# Point mutations in a minibinder against a DUF2019 domain-containing protein

The starting design was a 65-residue minibinder with three helices, modelled against a DUF2019 domain-containing protein from Aurantimonas sp. CSK15Z-1. All structures and binding effects described here were computed, and none was measured experimentally.

Target sequence: MKVPSLTNLSVEEILAIYVDAGVKQHDAIMVDRIGTFNRLCDILIAVEAELKGRPGDQRTAFLTLFDHSNWQVKLNAARAAAAVAPDHARQMLQEIRASQLEPQAADAGMFIRAMEDGILTPT

Starting binder sequence: MAEIDYKKLVDYALKKHLEGRGFPVKGYLALEEAAKKQDVEALEKIVKKYLGIPLEEFLKEVEAQ

This is the structural model for those sequences.
Amino acid sequence: MKVPSLTNLSVEEILAIYVDAGVKQHDAIMVDRIGTFNRLCDILIAVEAELKGRPGDQRTAFLTLFDHSNWQVKLNAARAAAAVAPDHARQMLQEIRASQLEPQAADAGMFIRAMEDGILTPT
Amino acid sequence: MAEIDYKKLVDYALKKHLEGRGFPVKGYLALEEAAKKQDVEALEKIVKKYLGIPLEEFLKEVEAQ
């Protein structure tokens, strides 16, 4: 799966790509399509890096996805916002963890624990 | 036969899960369990399934840390 060129896209267009990748990730993990899931992560990383690199660090835009109906989209957004909005991200991750919807709940719990233990420091 | 450093393997797998977010948590948890049991056959299947490489190649990555 190829990562699209992002530099000329609006934040809104980039968020749409991010949401689409998250929805596809949700579908892929439900049917054990691990290779597909992993390649979609390349899109997430590229989007996050693009918004981080834009003037003012535009990753706060991910907060608008915390109300999305898809739990994988919420998880992706919360992790992506952790450096720029740590309290909002932690609150969203706690909500995902509490949902008990797997595997997103386990993912959220691992991310929270990693930050608490100092293994992961989002930047 | 070289001994597998299961602690280092699990630590590296966790780092890989957190950094890339690709190695899904289901794969990490399965790897952690197999490592606790020192079940090399399970480790080989898990690494191949979730990372798409042979265990031998993954172990080389671990040793390079």

From the binder's first helix, H17 hydrogen-bonded to target D107 and L18 lay against target A114 and L120. In the following loop, R21 formed a salt bridge with target E48, close to the like-charged R79, while P24 rested on target I29, I34 and F37. In the second helix, V25 met target A106 and D107, and Y28 covered target M110. From the third, K49 paired with target D32, and Y50 contacted target I34 and made a backbone hydrogen bond to target N38.

Each design carried one new binder mutation and was compared with the template, the best sequence up to that point.

## Y28W

With Y28W, predicted binding dropped. Tryptophan lay against target M110 just as tyrosine had, so the larger ring added no new partner. The contacts did not explain the loss, and Y28 was retained.

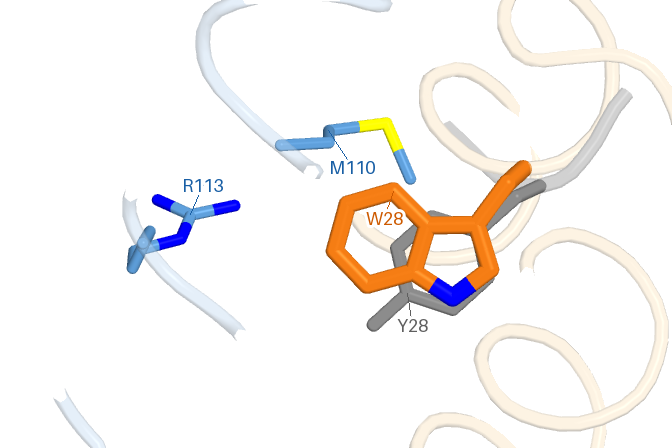
Y28W beside target M110 and R113, with the old side chain in gray, the new one in orange and target residues in blue, as in all close-ups. These views use one predicted model apiece and draw its polar contacts as dashes; the description keeps to bonds found in a majority of the models.

## L18Y

With L18Y in place, the binder was expected to bind less well. Tyrosine kept leucine's contacts with target A114 and L120, reached target M110 and F111, and hydrogen-bonded to the F111 backbone. Binder V25 also gained target P103. These additions brought no benefit, perhaps because the ring fitted this hydrophobic patch less comfortably than leucine.

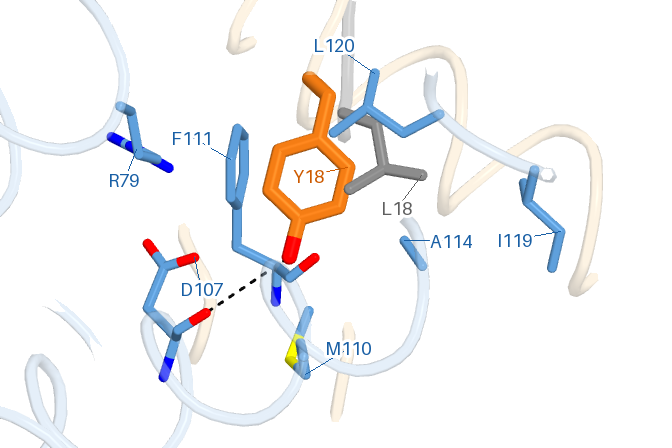
L18Y with target R79, D107, M110, F111, A114, I119 and L120.

## F23S

The model indicated that F23S weakened the interface. Both side chains at this loop position only grazed target N38, so direct contacts offered no explanation. Phenylalanine may have supported the binder's own loop in a way that a small polar residue could not.

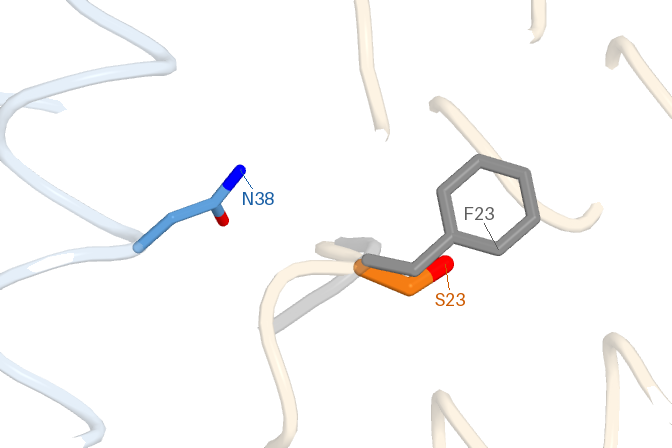
F23S near target N38.

## L18I

L18I amounted to a predicted downgrade. Isoleucine contacted the same target residues as leucine, A114 and L120. The two are isomers, so the difference probably lay in shape: isoleucine branches nearer the backbone and is somewhat less suited to a helix. The starting sequence remained the template.

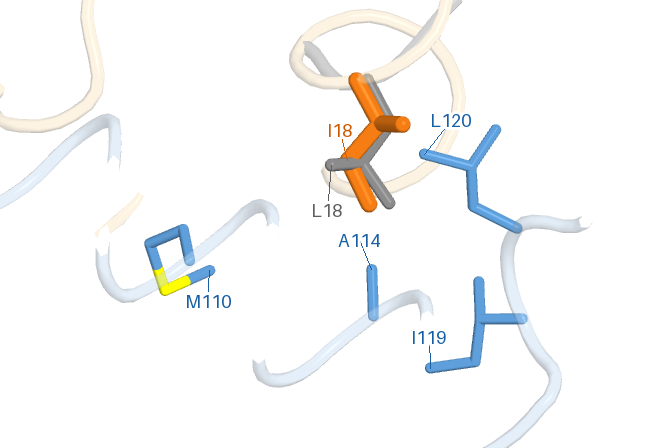
L18I with target M110, A114, I119 and L120.

## H17Y

Computed binding improved after H17Y. Histidine had offered a hydrogen bond to target D107. Tyrosine kept it, added one to the D107 backbone, and laid its ring against target D107 and M110. The backbones of binder Y17 and L18 also bonded to target R79, although P24 lost target I29 and V25 lost target A106.

A ring with a polar tip plausibly suited a site where an acid adjoins a methionine. H17Y was carried into the template.

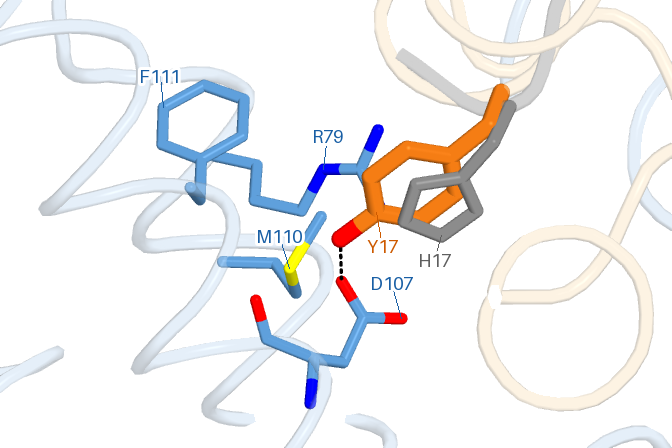
H17Y with target R79, D107, M110 and F111.

## P24N

Given P24N, predicted binding stayed about level. Proline had rested on target I34 and F37, whereas asparagine met I29 and F37. Binder V25 gained target P103 and A106, and K26 bonded to the target I29 backbone. Against this, Y17 lost its hydrogen bonds to target R79 and the D107 backbone, and Y50 lost its bond to target N38. Gains and losses apparently cancelled, and P24 was kept.

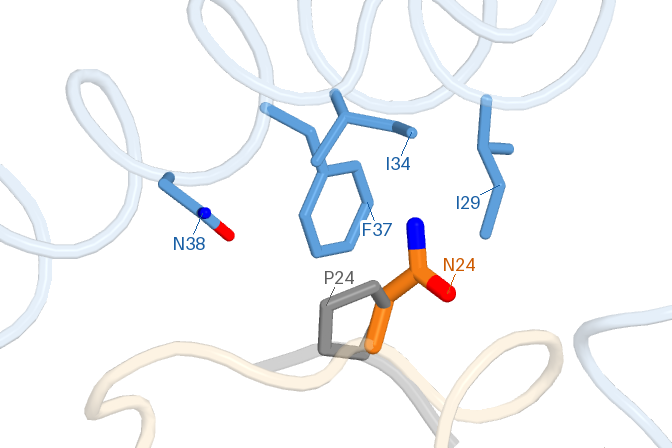
P24N with target I29, I34, F37 and N38.

## L14P

With L14P in place, the binder was predicted to bind far worse. Leucine had lain against target I119, but with proline the complex could not be modelled reliably. Proline lacks the backbone amide hydrogen that a helix needs, and probably disrupted the first helix, which also carried Y17 and L18.

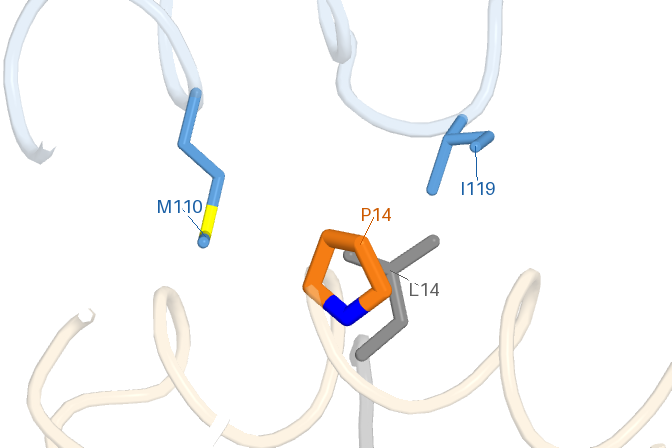
L14P with target M110 and I119.

## G20R

In the model, G20R strengthened the interface. Glycine had scarcely reached target C41, I45 and R79. Arginine extended along these residues and formed a salt bridge with target E48. Binder V25 regained target A106 and K49 met target I34, while the backbone bonds from Y17 to target R79 and from Y50 to target N38 disappeared.

A long aliphatic stem ending in a positive charge appeared to suit this surface, despite the like charge of target R79 nearby. G20R joined H17Y in the template.

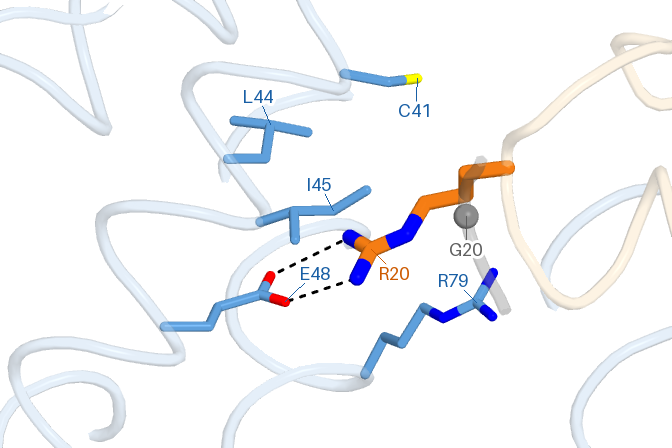
G20R with target C41, L44, I45, E48 and R79.

## P24N with R20 present

On this template, P24N was a predicted upgrade. Asparagine retained proline's contacts with target I29 and F37 and gave up I34. Nearby, binder K26 settled against target I29, hydrogen-bonded to its backbone and formed a salt bridge with target D32.

The earlier P24N design had not gained that salt bridge and had lost hydrogen bonds elsewhere. Removing proline's constraint may have let K26 approach the target, with a net benefit only once R20 held the loop. P24N was carried forward alongside H17Y and G20R.

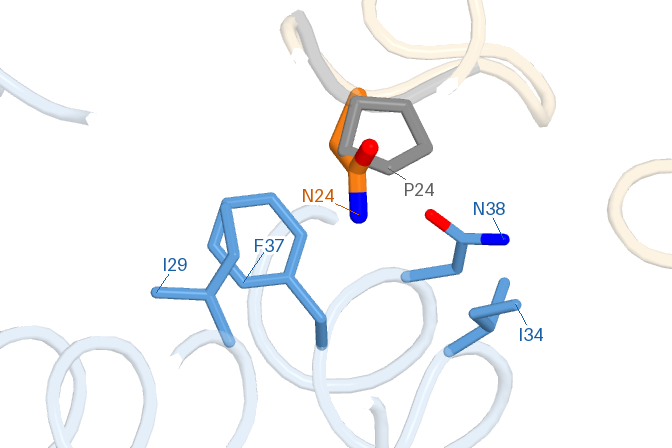
P24N in the R20 template, with target I29, I34, F37 and N38.

## R20M

Modelled binding deteriorated after R20M. Methionine lay along target C41, L44 and I45, but could not pair with target E48 and no longer contacted R79. Binder L18 lost its backbone bond to target R79 and K26 lost its salt bridge with target D32, although Y50 regained its bond to target N38. Hydrophobic contact alone seemed insufficient, suggesting that arginine's charged end mattered.

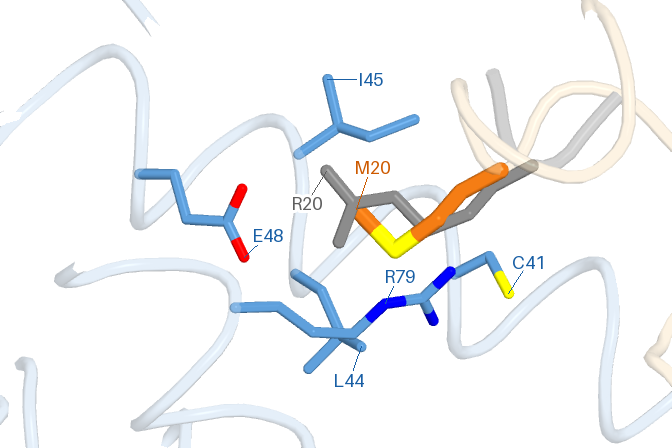
R20M with target C41, L44, I45, E48 and R79.

## Y17H

Predicted binding held roughly steady given the reversion Y17H. Histidine kept the hydrogen bond to target D107 but lost the ring contacts with D107 and M110. Binder L14 and V25 moved onto target M110 and R20 reached target L44, while L14 left target I119 and L18 left target A114.

Tyrosine's earlier advantage was therefore not evident in this background, possibly because neighboring side chains covered M110 instead. The template kept Y17.

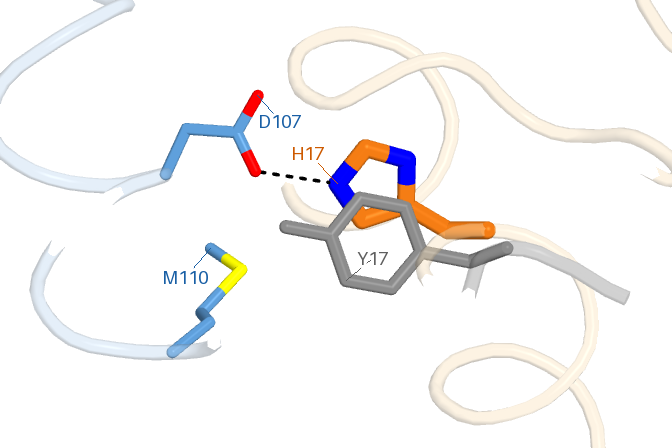
Y17H with target D107 and M110.

## Y28M

With Y28M in place, weaker binding was expected. Methionine still contacted target M110. Binder L14 gained target M110, R21 gained target I45, and R20 traded its packing against target R79 for L44. These shifts gave no clear cause. Since tryptophan had also fared worse, tyrosine's particular size and shape may have mattered more than hydrophobicity alone.

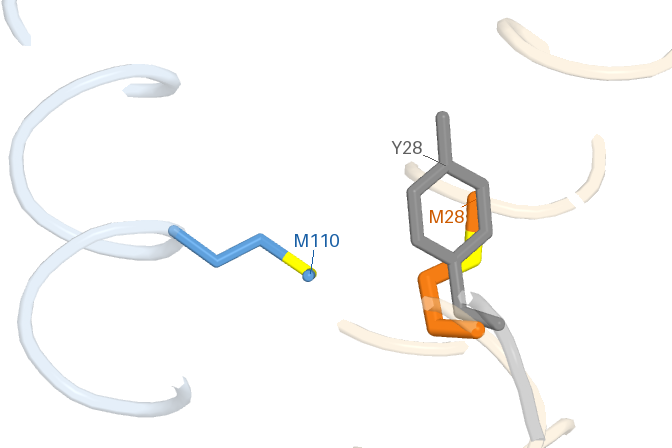
Y28M beside target M110.

## L18E

According to the model, L18E weakened the interface. Leucine's contacts with target A114 and L120 and its backbone bond to target R79 gave way to only glancing approaches. A new contact between binder L29 and target M110 did not compensate. A carboxylate was probably ill suited to this nonpolar patch, where leucine had also outperformed tyrosine and isoleucine.

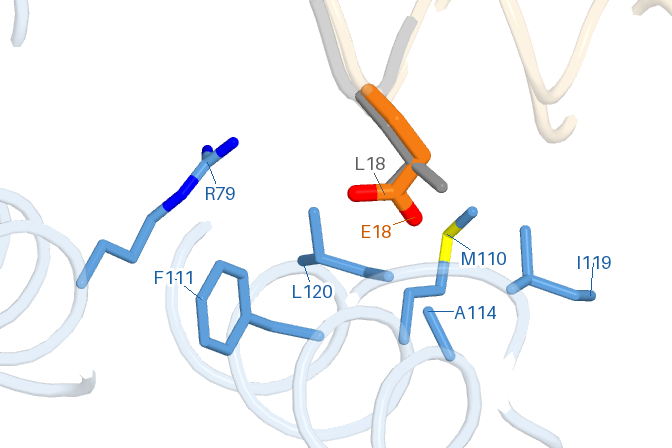
L18E with target R79, M110, F111, A114, I119 and L120.

## Y28R

Y28R represented a large downgrade in predicted binding. Arginine still lay against target M110, but the binder shifted on the target. Binder Y17 lost its hydrogen bond to target D107 and its packing on D107 and M110. Binder L14 and V25 moved onto target M110, and the V25 backbone bonded to D107. A flexible, charged side chain probably could not hold the arrangement that tyrosine had supported.

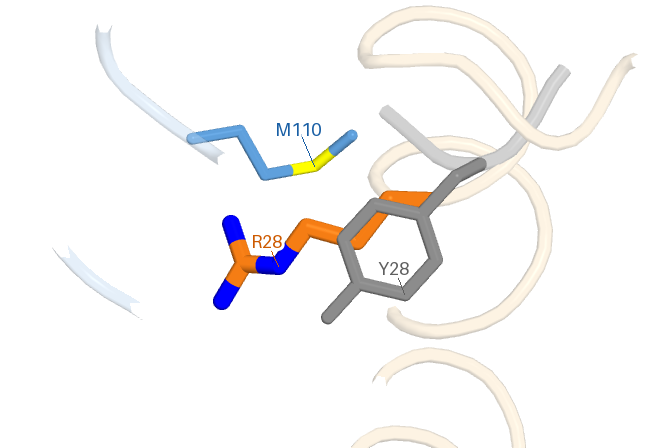
Y28R beside target M110.

## E32K

Computed binding remained comparable after E32K. Neither glutamate nor lysine at this position in the binder's second helix made a persistent contact with the target, which plausibly explained why reversing the charge mattered so little. The mutation was not adopted.

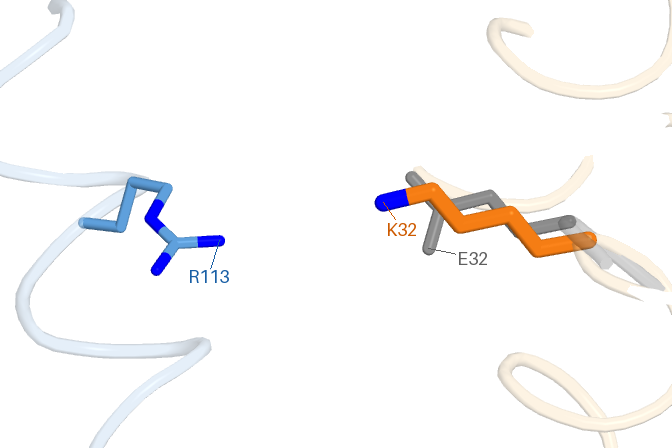
Binder E32K with target R113.

## K26H

Given K26H, predicted binding fell. Lysine had lain against target I29 and P103, bonded to the I29 backbone and paired with target D32. Histidine kept only P103. Binder N24 also lost target I29, and Y17 lost its packing against target D107. Shorter and mostly uncharged, histidine apparently could not replace lysine's reach or its charge, and K26 was retained.

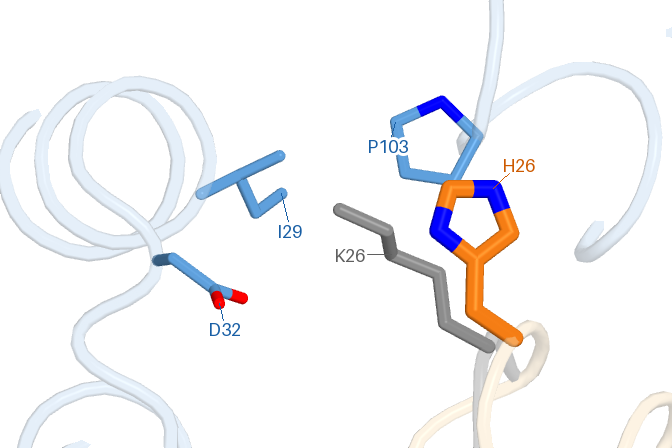
K26H with target I29, D32 and P103.

## E32T

With E32T in place, the binder was expected to bind about as well as the template. Threonine, like glutamate and lysine, formed no lasting contact with the target, consistent with a position outside the working interface. The template was unchanged.

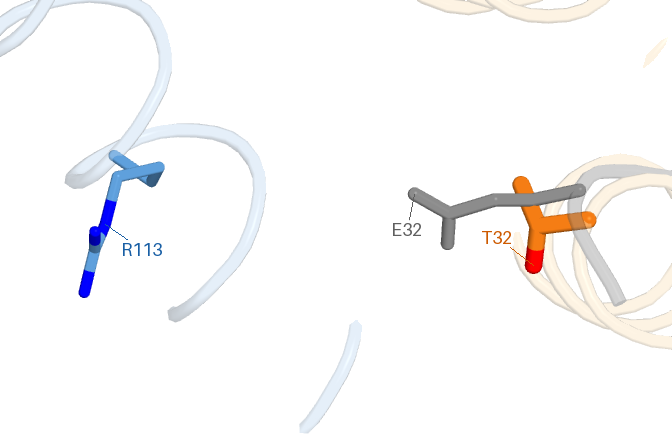
Binder E32T with target R113.

## Final design

The best design overall carried H17Y, G20R and P24N. It was predicted to bind far better than the starting design, and its interface was modelled with confidence.

Final binder sequence: MAEIDYKKLVDYALKKYLERRGFNVKGYLALEEAAKKQDVEALEKIVKKYLGIPLEEFLKEVEAQ

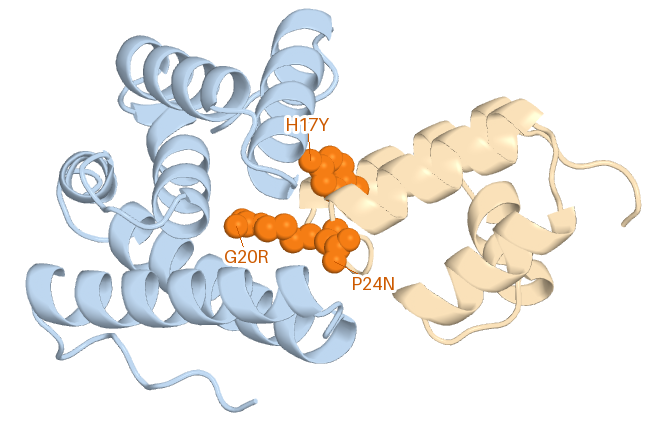
The final complex, with the target in pale blue, the binder in pale orange and side chains that differ from the start as orange spheres.

## What the predictions favored against this target

On the target's largely hydrophobic surface around M110, A114, I119 and L120, the predictions favored closely matched side chains. Leucine was preferred at binder position 18 and tyrosine at 28, with L14 lying against target I119 from an intact helix. Position 17 supplied a hydrogen bond to target D107. Tyrosine helped there at first, although histidine did about as well in the later background.

Where acidic target residues bordered nonpolar ones, long, positively charged side chains were favored. Binder R20 ran along target C41 and I45 to E48, and K26 contacted target I29 and P103 while pairing with D32. Between them, asparagine at 24 met target I29 and F37, and was preferred to proline only with R20 present. Binder V25, K49 and Y50 and the G22 backbone also contacted the target but were not varied.

The predictions most strongly disfavored proline at binder position 14 and arginine at 28. They also argued against an acid at 18, larger rings at 18 or 28, loss of the charged side chains at 20 and 26, and serine in place of F23 despite its minimal contact. Binder position 32 tolerated both substitutions tried. Additional contacts alone were not a reliable sign of better predicted binding.